# Fitting a minibinder to a DUF3244 protein

The DUF3244 domain-containing protein from Ornithobacterium rhinotracheale poses a mixed chemical problem. Its site combines a greasy helix, a strand edge and loops where prolines sit among polar groups. A binder must cover nonpolar surface without stranding hydrogen-bonding groups it takes away from water.

Target sequence: MKKNKFPHILGALFFAILLISCKNTVNSQDINMPLVINPEYRIYDTHGERGYEVSFTLKQKSPRPVAIVLNKIKQNLSDNDYQGKSYHFNVITHTKIKDYKIEVYNSTPNGLIYKDKDTYYLQPIFFNLKN

Starting 63-residue minibinder: DIKLVYNTREAMINAAMSLFYELMRDDITREDMAEFKRFIERFSDEELRRLIRLLYQMLEAQQ

Co-folded model of the target and the binder:
């Protein structure tokens, strides 16, 4: 049952960012990441596999993400996961396939991971759950 | 550590939504997320950057 605290949470967040306005620390460092258009997923459970069927479009082809984090699952991306700017792939949460490793990240927000040289960058993305 | 990146206003709003969702996951509904989005869409770019830093710090503190 939802508790009616949500408006107070929003007010507290706004008040808190006013209090920290004098503590500008780090500029976001810029690799030029494409805008993610229509980030969506649905849950599937078929043929001994469970997971998320994910789709989104990047506004530009480069740079390409190297991994996705979705609901605490990290999965590497490959050339099979996209055509042009459009991505469509499954994030597997459970499978009977031996030797398939499911990488779990507990505190990492959902998003796309990019690599530039030796540095990894997370672009946090809110993926819309669909039926 | 993974460095966070959000280089446009649209990316900043989406990043704030992703971070807030992760922070509130067990207690938040789709309707709450839509209300959160409407609330932060009025923020300036600087306020959005501060919000993202705050939310990320709160997530790290949960560890």
């Amino acid at each position: 049952m939802k508790k009616n605290k949500f408006p107070h949470i929003l007010g507290a967040l706004f008040f808190a960012i006013l209090l920290i306005s004098c503590k500008n620390t780090v500029n976001s460092q810029d690799i030029n990441m494409p805008l993610v258009i229509n980030p969506e997923y649905r849950i599937y459970d078929t043929h001994g596999e469970r997971g998320y069927e994910v789709s989104f479009t990047l506004k530009q082809k480069s740079p390409r993400p190297v991994a996705i984090v979705l609901n605490k699952i990290k999965q590497n991306l490959s050339d099979n996961d996209y055509q042009g700017k459009s991505y469509h792939f499954n994030v597997i949460t459970h499978t009977k396939i031996k030797d398939y490793k499911i990488e779990v990240y507990n505190s990492t927000p959902n998003g796309l991971i990019y690599k530039d040289k030796d540095t990894y960058y997370l672009q946090p993305i809110f993926f819309n759950l669909k039926n | 550590d993974i460095k966070l990146v959000y280089n446009t206003r649209e990316a900043m709003i989406n990043a704030a939504m992703s971070l807030f969702y992760e922070l509130m996951r067990d207690d938040i509904t789709r309707e709450d997320m839509a209300e959160f989005k409407r609330f932060i869409e009025r923020f300036s770019d600087e306020e959005l950057r501060r919000l993202i830093r705050l939310l990320y710090q709160m997530l790290e503190a949960q560890q």

All structures and binding effects here are computed, not measured. Substitutions are always in the binder, and each variant is built on and compared with the running best, initially the starting design.

## Around the starting interface

Problem: Do leucine 4 to isoleucine, arginine 25 to histidine, methionine 33 to tryptophan and arginine 53 to histidine improve complementarity?

Solution: No, predicted binding worsens sharply. Leu4, Arg25 and Met33 originally meet the target's Leu122, Asn71 and Phe126, respectively. The variant has no reliable placement, so the culprit is unknown.

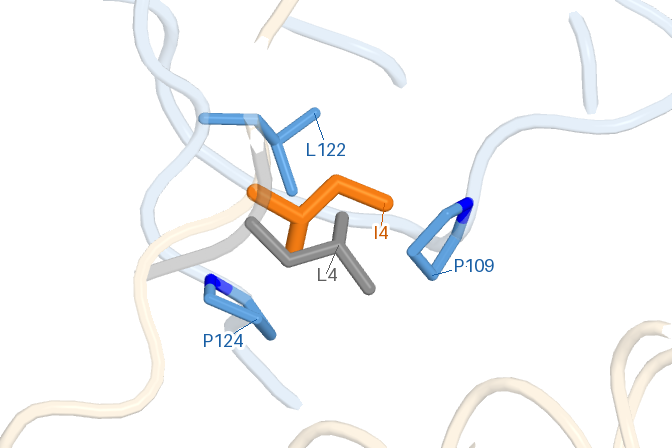
Leucine 4 to isoleucine near target Pro109, Leu122 and Pro124, with the old side chain gray, the new orange and target residues blue. Each close-up shows one of several predicted models, with close polar atoms joined by dashes; the text goes by what most predictions agree on, which may be fewer bonds.

Problem: Would aspartate 32 to glutamate compromise the binder's hold?

Solution: Unlikely; the predicted hold stays about the same. Both acids rest against the target's Phe6, and the running best stands.

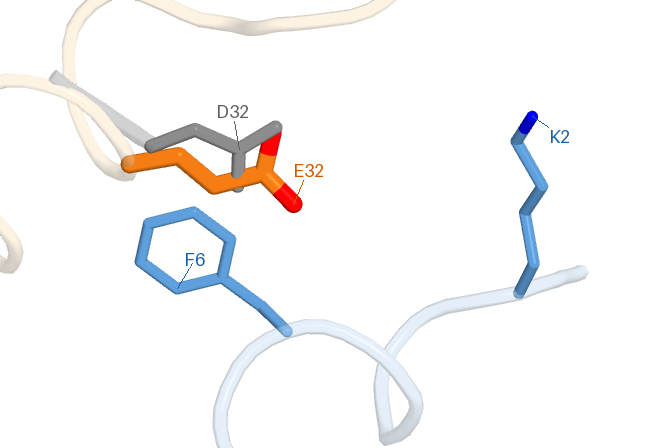
Aspartate 32 to glutamate near target Lys2 and Phe6.

Problem: How do leucine 4 to methionine, asparagine 7 to glutamine, alanine 15 to phenylalanine and phenylalanine 20 to methionine rate together?

Solution: Very harmful, by prediction, with no dependable pose. Asn7 normally hydrogen-bonds to the target's Asn32, and Ala15 lies against its Pro124, where a ring may not fit.

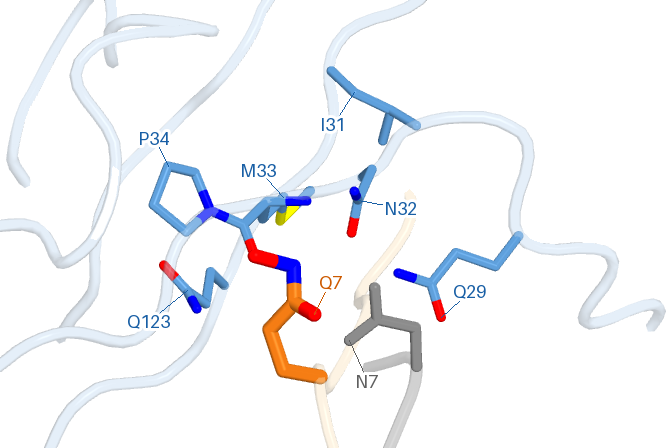
Asparagine 7 to glutamine near target Ile31, Asn32 and Met33.

Problem: Would glutamate 47 to serine leave binding any different?

Solution: Essentially no, the model suggests. Glutamate leans on the target's Ile17 while serine hardly reaches it, so that contact seems dispensable.

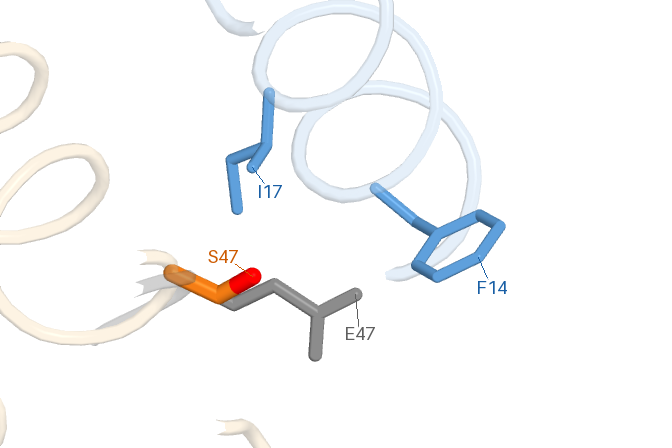
Glutamate 47 to serine near target Phe14 and Ile17.

## The Phe126 loop and the target's helix

Problem: What's the verdict on asparagine 14 to glutamine?

Solution: Favorable: much stronger predicted binding. Glutamine keeps the hydrogen bond to the backbone of target Phe126 and adds contact with target Ile125. Its extra methylene probably lets the amide reach more comfortably. This becomes the running best.

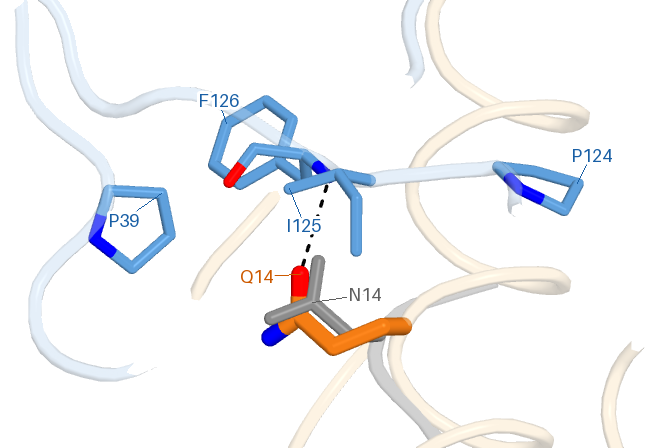
Asparagine 14 to glutamine near target Ile125 and Phe126.

Problem: What does aspartate 32 to glutamate do on this new background?

Solution: Nothing notable; predicted binding holds steady. The longer acid again touches the target's Phe6, and Asp32 stays.

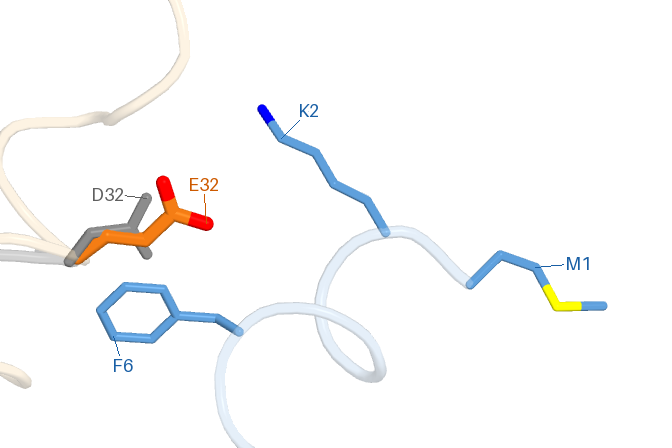
Aspartate 32 to glutamate near target Met1, Lys2 and Phe6.

Problem: Does tyrosine 21 to glutamine improve complementarity?

Solution: No, predicted binding is about unchanged. Glutamine also lies against the target's Phe126, suggesting that a ring is optional here. Tyr21 stays.

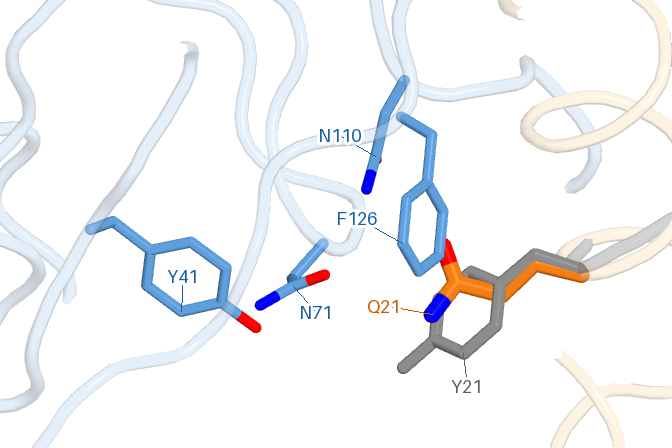
Tyrosine 21 to glutamine near target Asn71, Asn110 and Phe126.

Problem: Would arginine 30 to lysine compromise the hold?

Solution: Unlikely; the modelled hold barely changes. Both long, positive side chains hydrogen-bond to the backbone of target Leu129, and lysine also nestles against that residue. Arg30 stays.

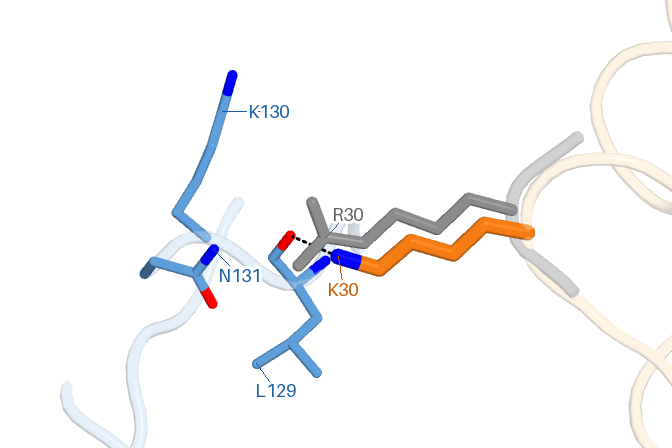
Arginine 30 to lysine near target Leu129 and Lys130.

Problem: How do glutamine 14 to tyrosine, methionine 17 to tyrosine, aspartate 32 to valine and leucine 54 to arginine rate?

Solution: Very harmful, the model predicts, and no clear pose emerges. Two rings may crowd the target's Phe126, which Gln14 and Met17 contact, while arginine puts charge where leucine meets the target's Ile20.

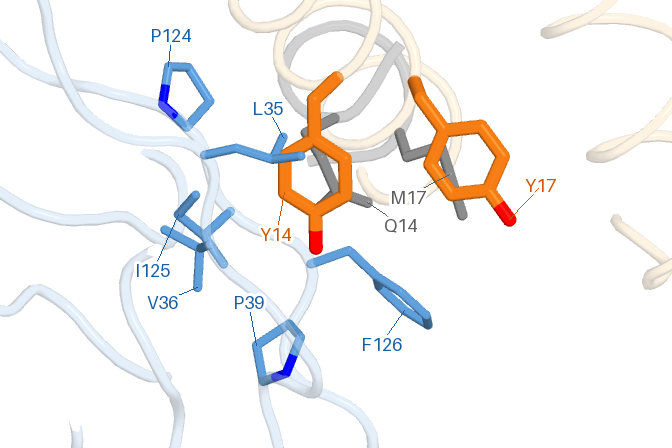
Glutamine 14 and methionine 17 to tyrosine near target Ile125 and Phe126.

Problem: Would alanine 11 to valine, alanine 15 to glutamate, phenylalanine 20 to threonine and arginine 53 to phenylalanine change binding?

Solution: Yes, it is predicted to be far weaker, with the pose uncertain. Threonine probably cannot cover the target's Phe6, Ile9 and Leu13 as Phe20 does, and glutamate brings charge toward its nonpolar Pro124.

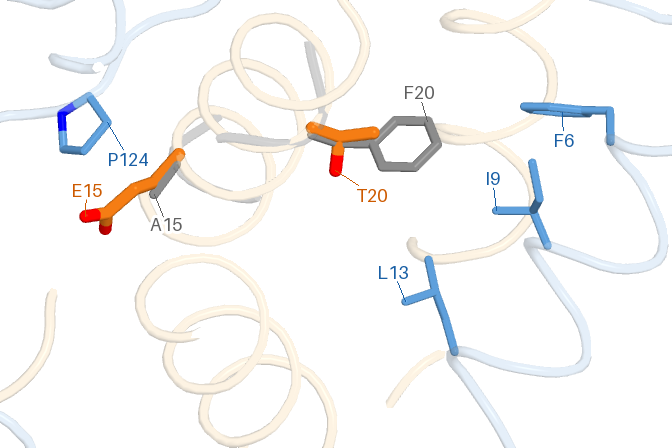
Phenylalanine 20 to threonine and alanine 15 to glutamate, overlaid on the earlier pose, near target Phe6, Leu13 and Pro124.

Problem: What's the verdict on glutamate 10 to aspartate, methionine 17 to glutamine, phenylalanine 43 to lysine and arginine 49 to serine?

Solution: Unfavorable: much weaker predicted binding. The original residues touch the target's Leu35, Phe126, Phe14 and Val26, respectively. The replacements are shorter or more polar, but without a trustworthy pose none can be blamed.

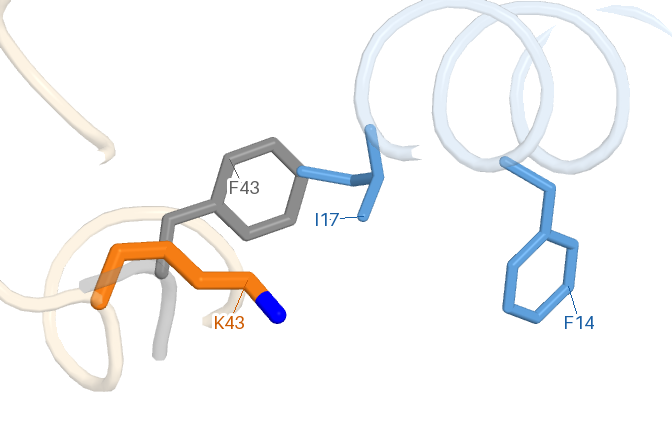
Phenylalanine 43 to lysine near target Phe14 and Ile17.

Problem: What do lysine 3 to arginine, serine 18 to asparagine, phenylalanine 36 to methionine and glutamate 47 to aspartate do?

Solution: They greatly weaken predicted binding and leave the placement unresolved. Little Ser18 hydrogen-bonds to the backbones of target Asn110 and Ile125, a niche that may be too tight for asparagine.

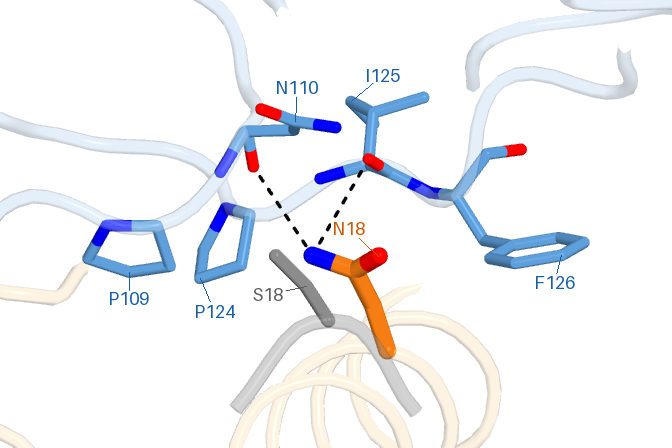
Serine 18 to asparagine near target Asn110, Pro124 and Ile125.

Problem: Do alanine 15 to aspartate, glutamate 35 to leucine, arginine 50 to serine and glutamine 63 to glutamate improve complementarity?

Solution: No, predicted binding worsens greatly, with no convincing pose. Aspartate may be a poor neighbor for the target's Pro124, and serine is probably too short to copy Arg50's hydrogen bond to the backbone of target Ile17.

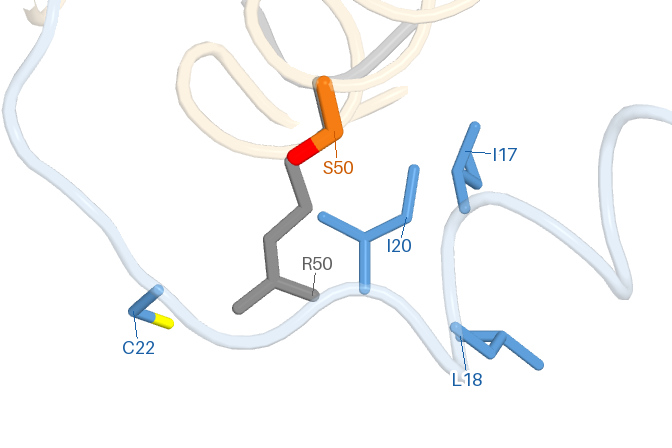
Arginine 50 to serine, overlaid on the earlier pose, near target Ile17 and Ile20.

## Pro109, the strand edge and their surroundings

Problem: Would leucine 19 to isoleucine compromise the hold?

Solution: Unlikely; the predicted hold tightens. Both isomers touch the target's Pro109, while binder Asn7 gains a hydrogen bond to the backbone of target Met33. The different branching may seat the binder better, though the local contacts do not explain the gain. Ile19 joins the running best.

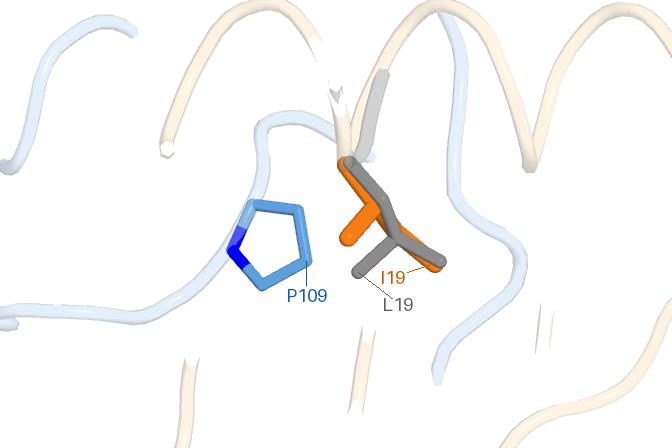
Leucine 19 to isoleucine beside target Pro109.

Problem: How do isoleucine 2 to threonine, glutamine 14 to isoleucine, phenylalanine 39 to tyrosine and leucine 55 to isoleucine rate?

Solution: Very harmful, according to the model, which cannot place the variant reliably. Threonine offers less nonpolar surface to the target's Ile113 and Tyr120, and isoleucine lacks the amide that Gln14 presents to target Phe126. Either could matter.

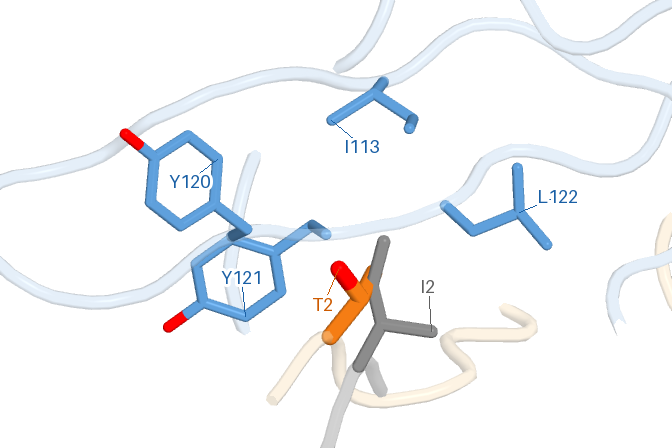
Isoleucine 2 to threonine near target Ile113, Tyr120 and Leu122.

Problem: Would valine 5 to proline, phenylalanine 20 to isoleucine, arginine 30 to lysine and arginine 53 to asparagine change binding?

Solution: Yes, it is predicted to be much weaker. Proline has no backbone NH, and position 5 loses its backbone pairing with target Leu122. Ile20 also gives up Phe20's contacts with the target's helix. Both losses plausibly contribute.

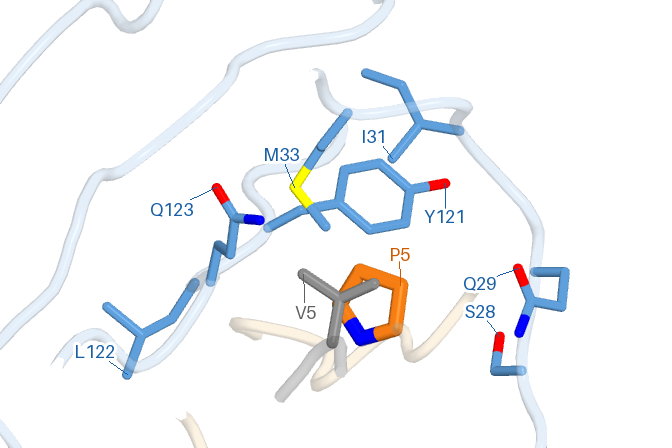
Valine 5 to proline near target Met33, Tyr121 and Leu122.

Problem: What's the verdict on leucine 4 to phenylalanine, tyrosine 6 to phenylalanine, glutamate 22 to aspartate and arginine 30 to lysine?

Solution: Unfavorable: far weaker predicted binding. Phe4 reaches beyond target Leu122 to Pro109 and Pro124, and Asp22 keeps the salt bridge to target Lys72. But binder Ile2 loses target Ile113, and binder Asn7 loses target Asn32 and Met33, so the added bulk may displace this segment.

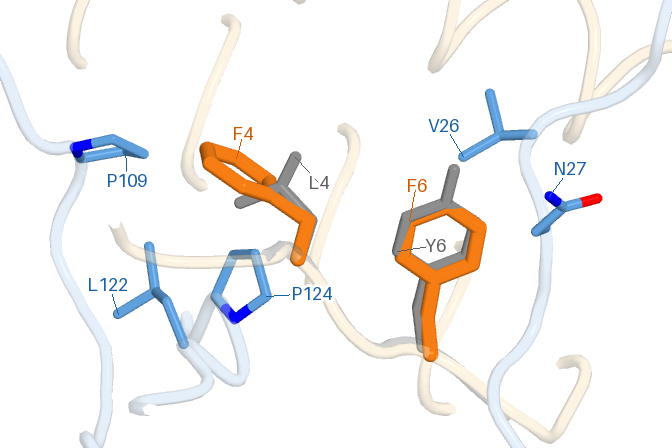
Leucine 4 and tyrosine 6 to phenylalanine near target Val26, Pro109 and Leu122.

Problem: What do valine 5 to isoleucine, arginine 9 to histidine, alanine 11 to glutamine and phenylalanine 43 to glutamate do?

Solution: They strengthen predicted binding. Ile5 keeps the backbone pairing and extends to target Ile31. Gln11 hydrogen-bonds to the backbone at target Met33 and Pro34, which alanine's side chain cannot do. Position 9 stays clear of the target, and Glu43 gives up target Phe14 and Ile17. The credit is shared, and all four enter the running best.

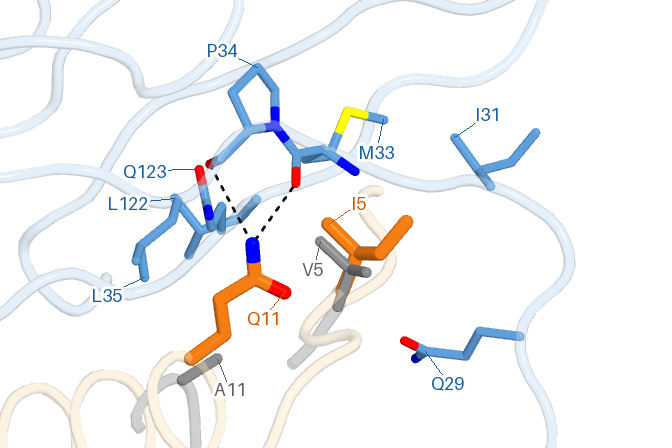
Valine 5 to isoleucine and alanine 11 to glutamine near target Ile31, Met33 and Pro34.

Problem: Does leucine 55 to isoleucine improve complementarity?

Solution: No, predicted binding is about unchanged. Contact with target Leu13 lapses while binder Phe39 regains target Phe14, perhaps compensating. Leu55 stays.

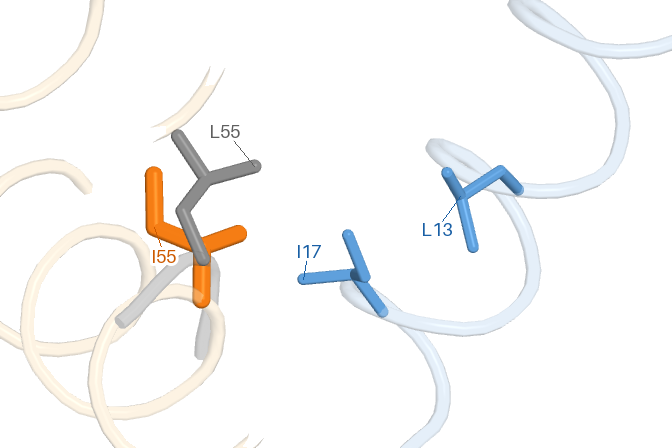
Leucine 55 to isoleucine near target Leu13 and Ile17.

## What the target wants

The overall best design carries Ile5, His9, Gln11, Gln14, Ile19 and Glu43. It has a confidently modelled interface and is predicted to bind far better than the start.

Final sequence: DIKLIYNTHEQMIQAAMSIFYELMRDDITREDMAEFKRFIERESDEELRRLIRLLYQMLEAQQ

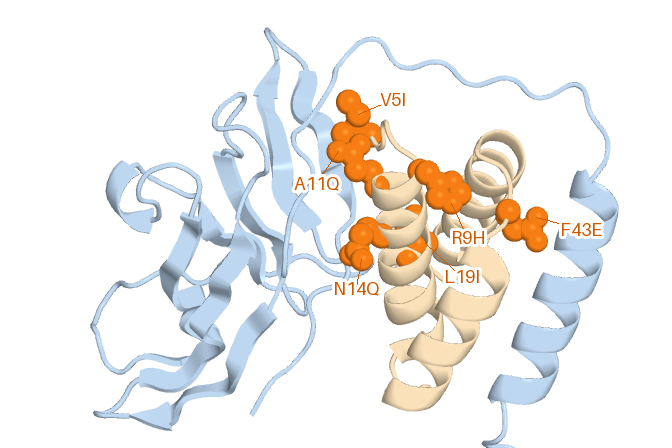
The final complex, target pale blue and binder pale orange, with side chains that differ from the start as orange spheres.

The predictions favor a binder whose residues 3 and 5 pair backbone to backbone with target Tyr120 and Leu122, with aliphatic side chains at 2, 4 and 5. They also favor polar groups that reach the target's backbone: glutamine at 14 most clearly, alongside Asn7, Gln11 and Ser18. Binder Ala15 and Ile19 cover the target's prolines, Met17 meets its Phe126, and Glu22 pairs with its Lys72. Binder positions 21, 30, 32, 47 and 55 tolerate the replacements tried.

The predictions argue against proline at 5, bulk or charge at 15, and shrinking Phe20. Those warnings are tentative, because each comes from variants with several substitutions at once.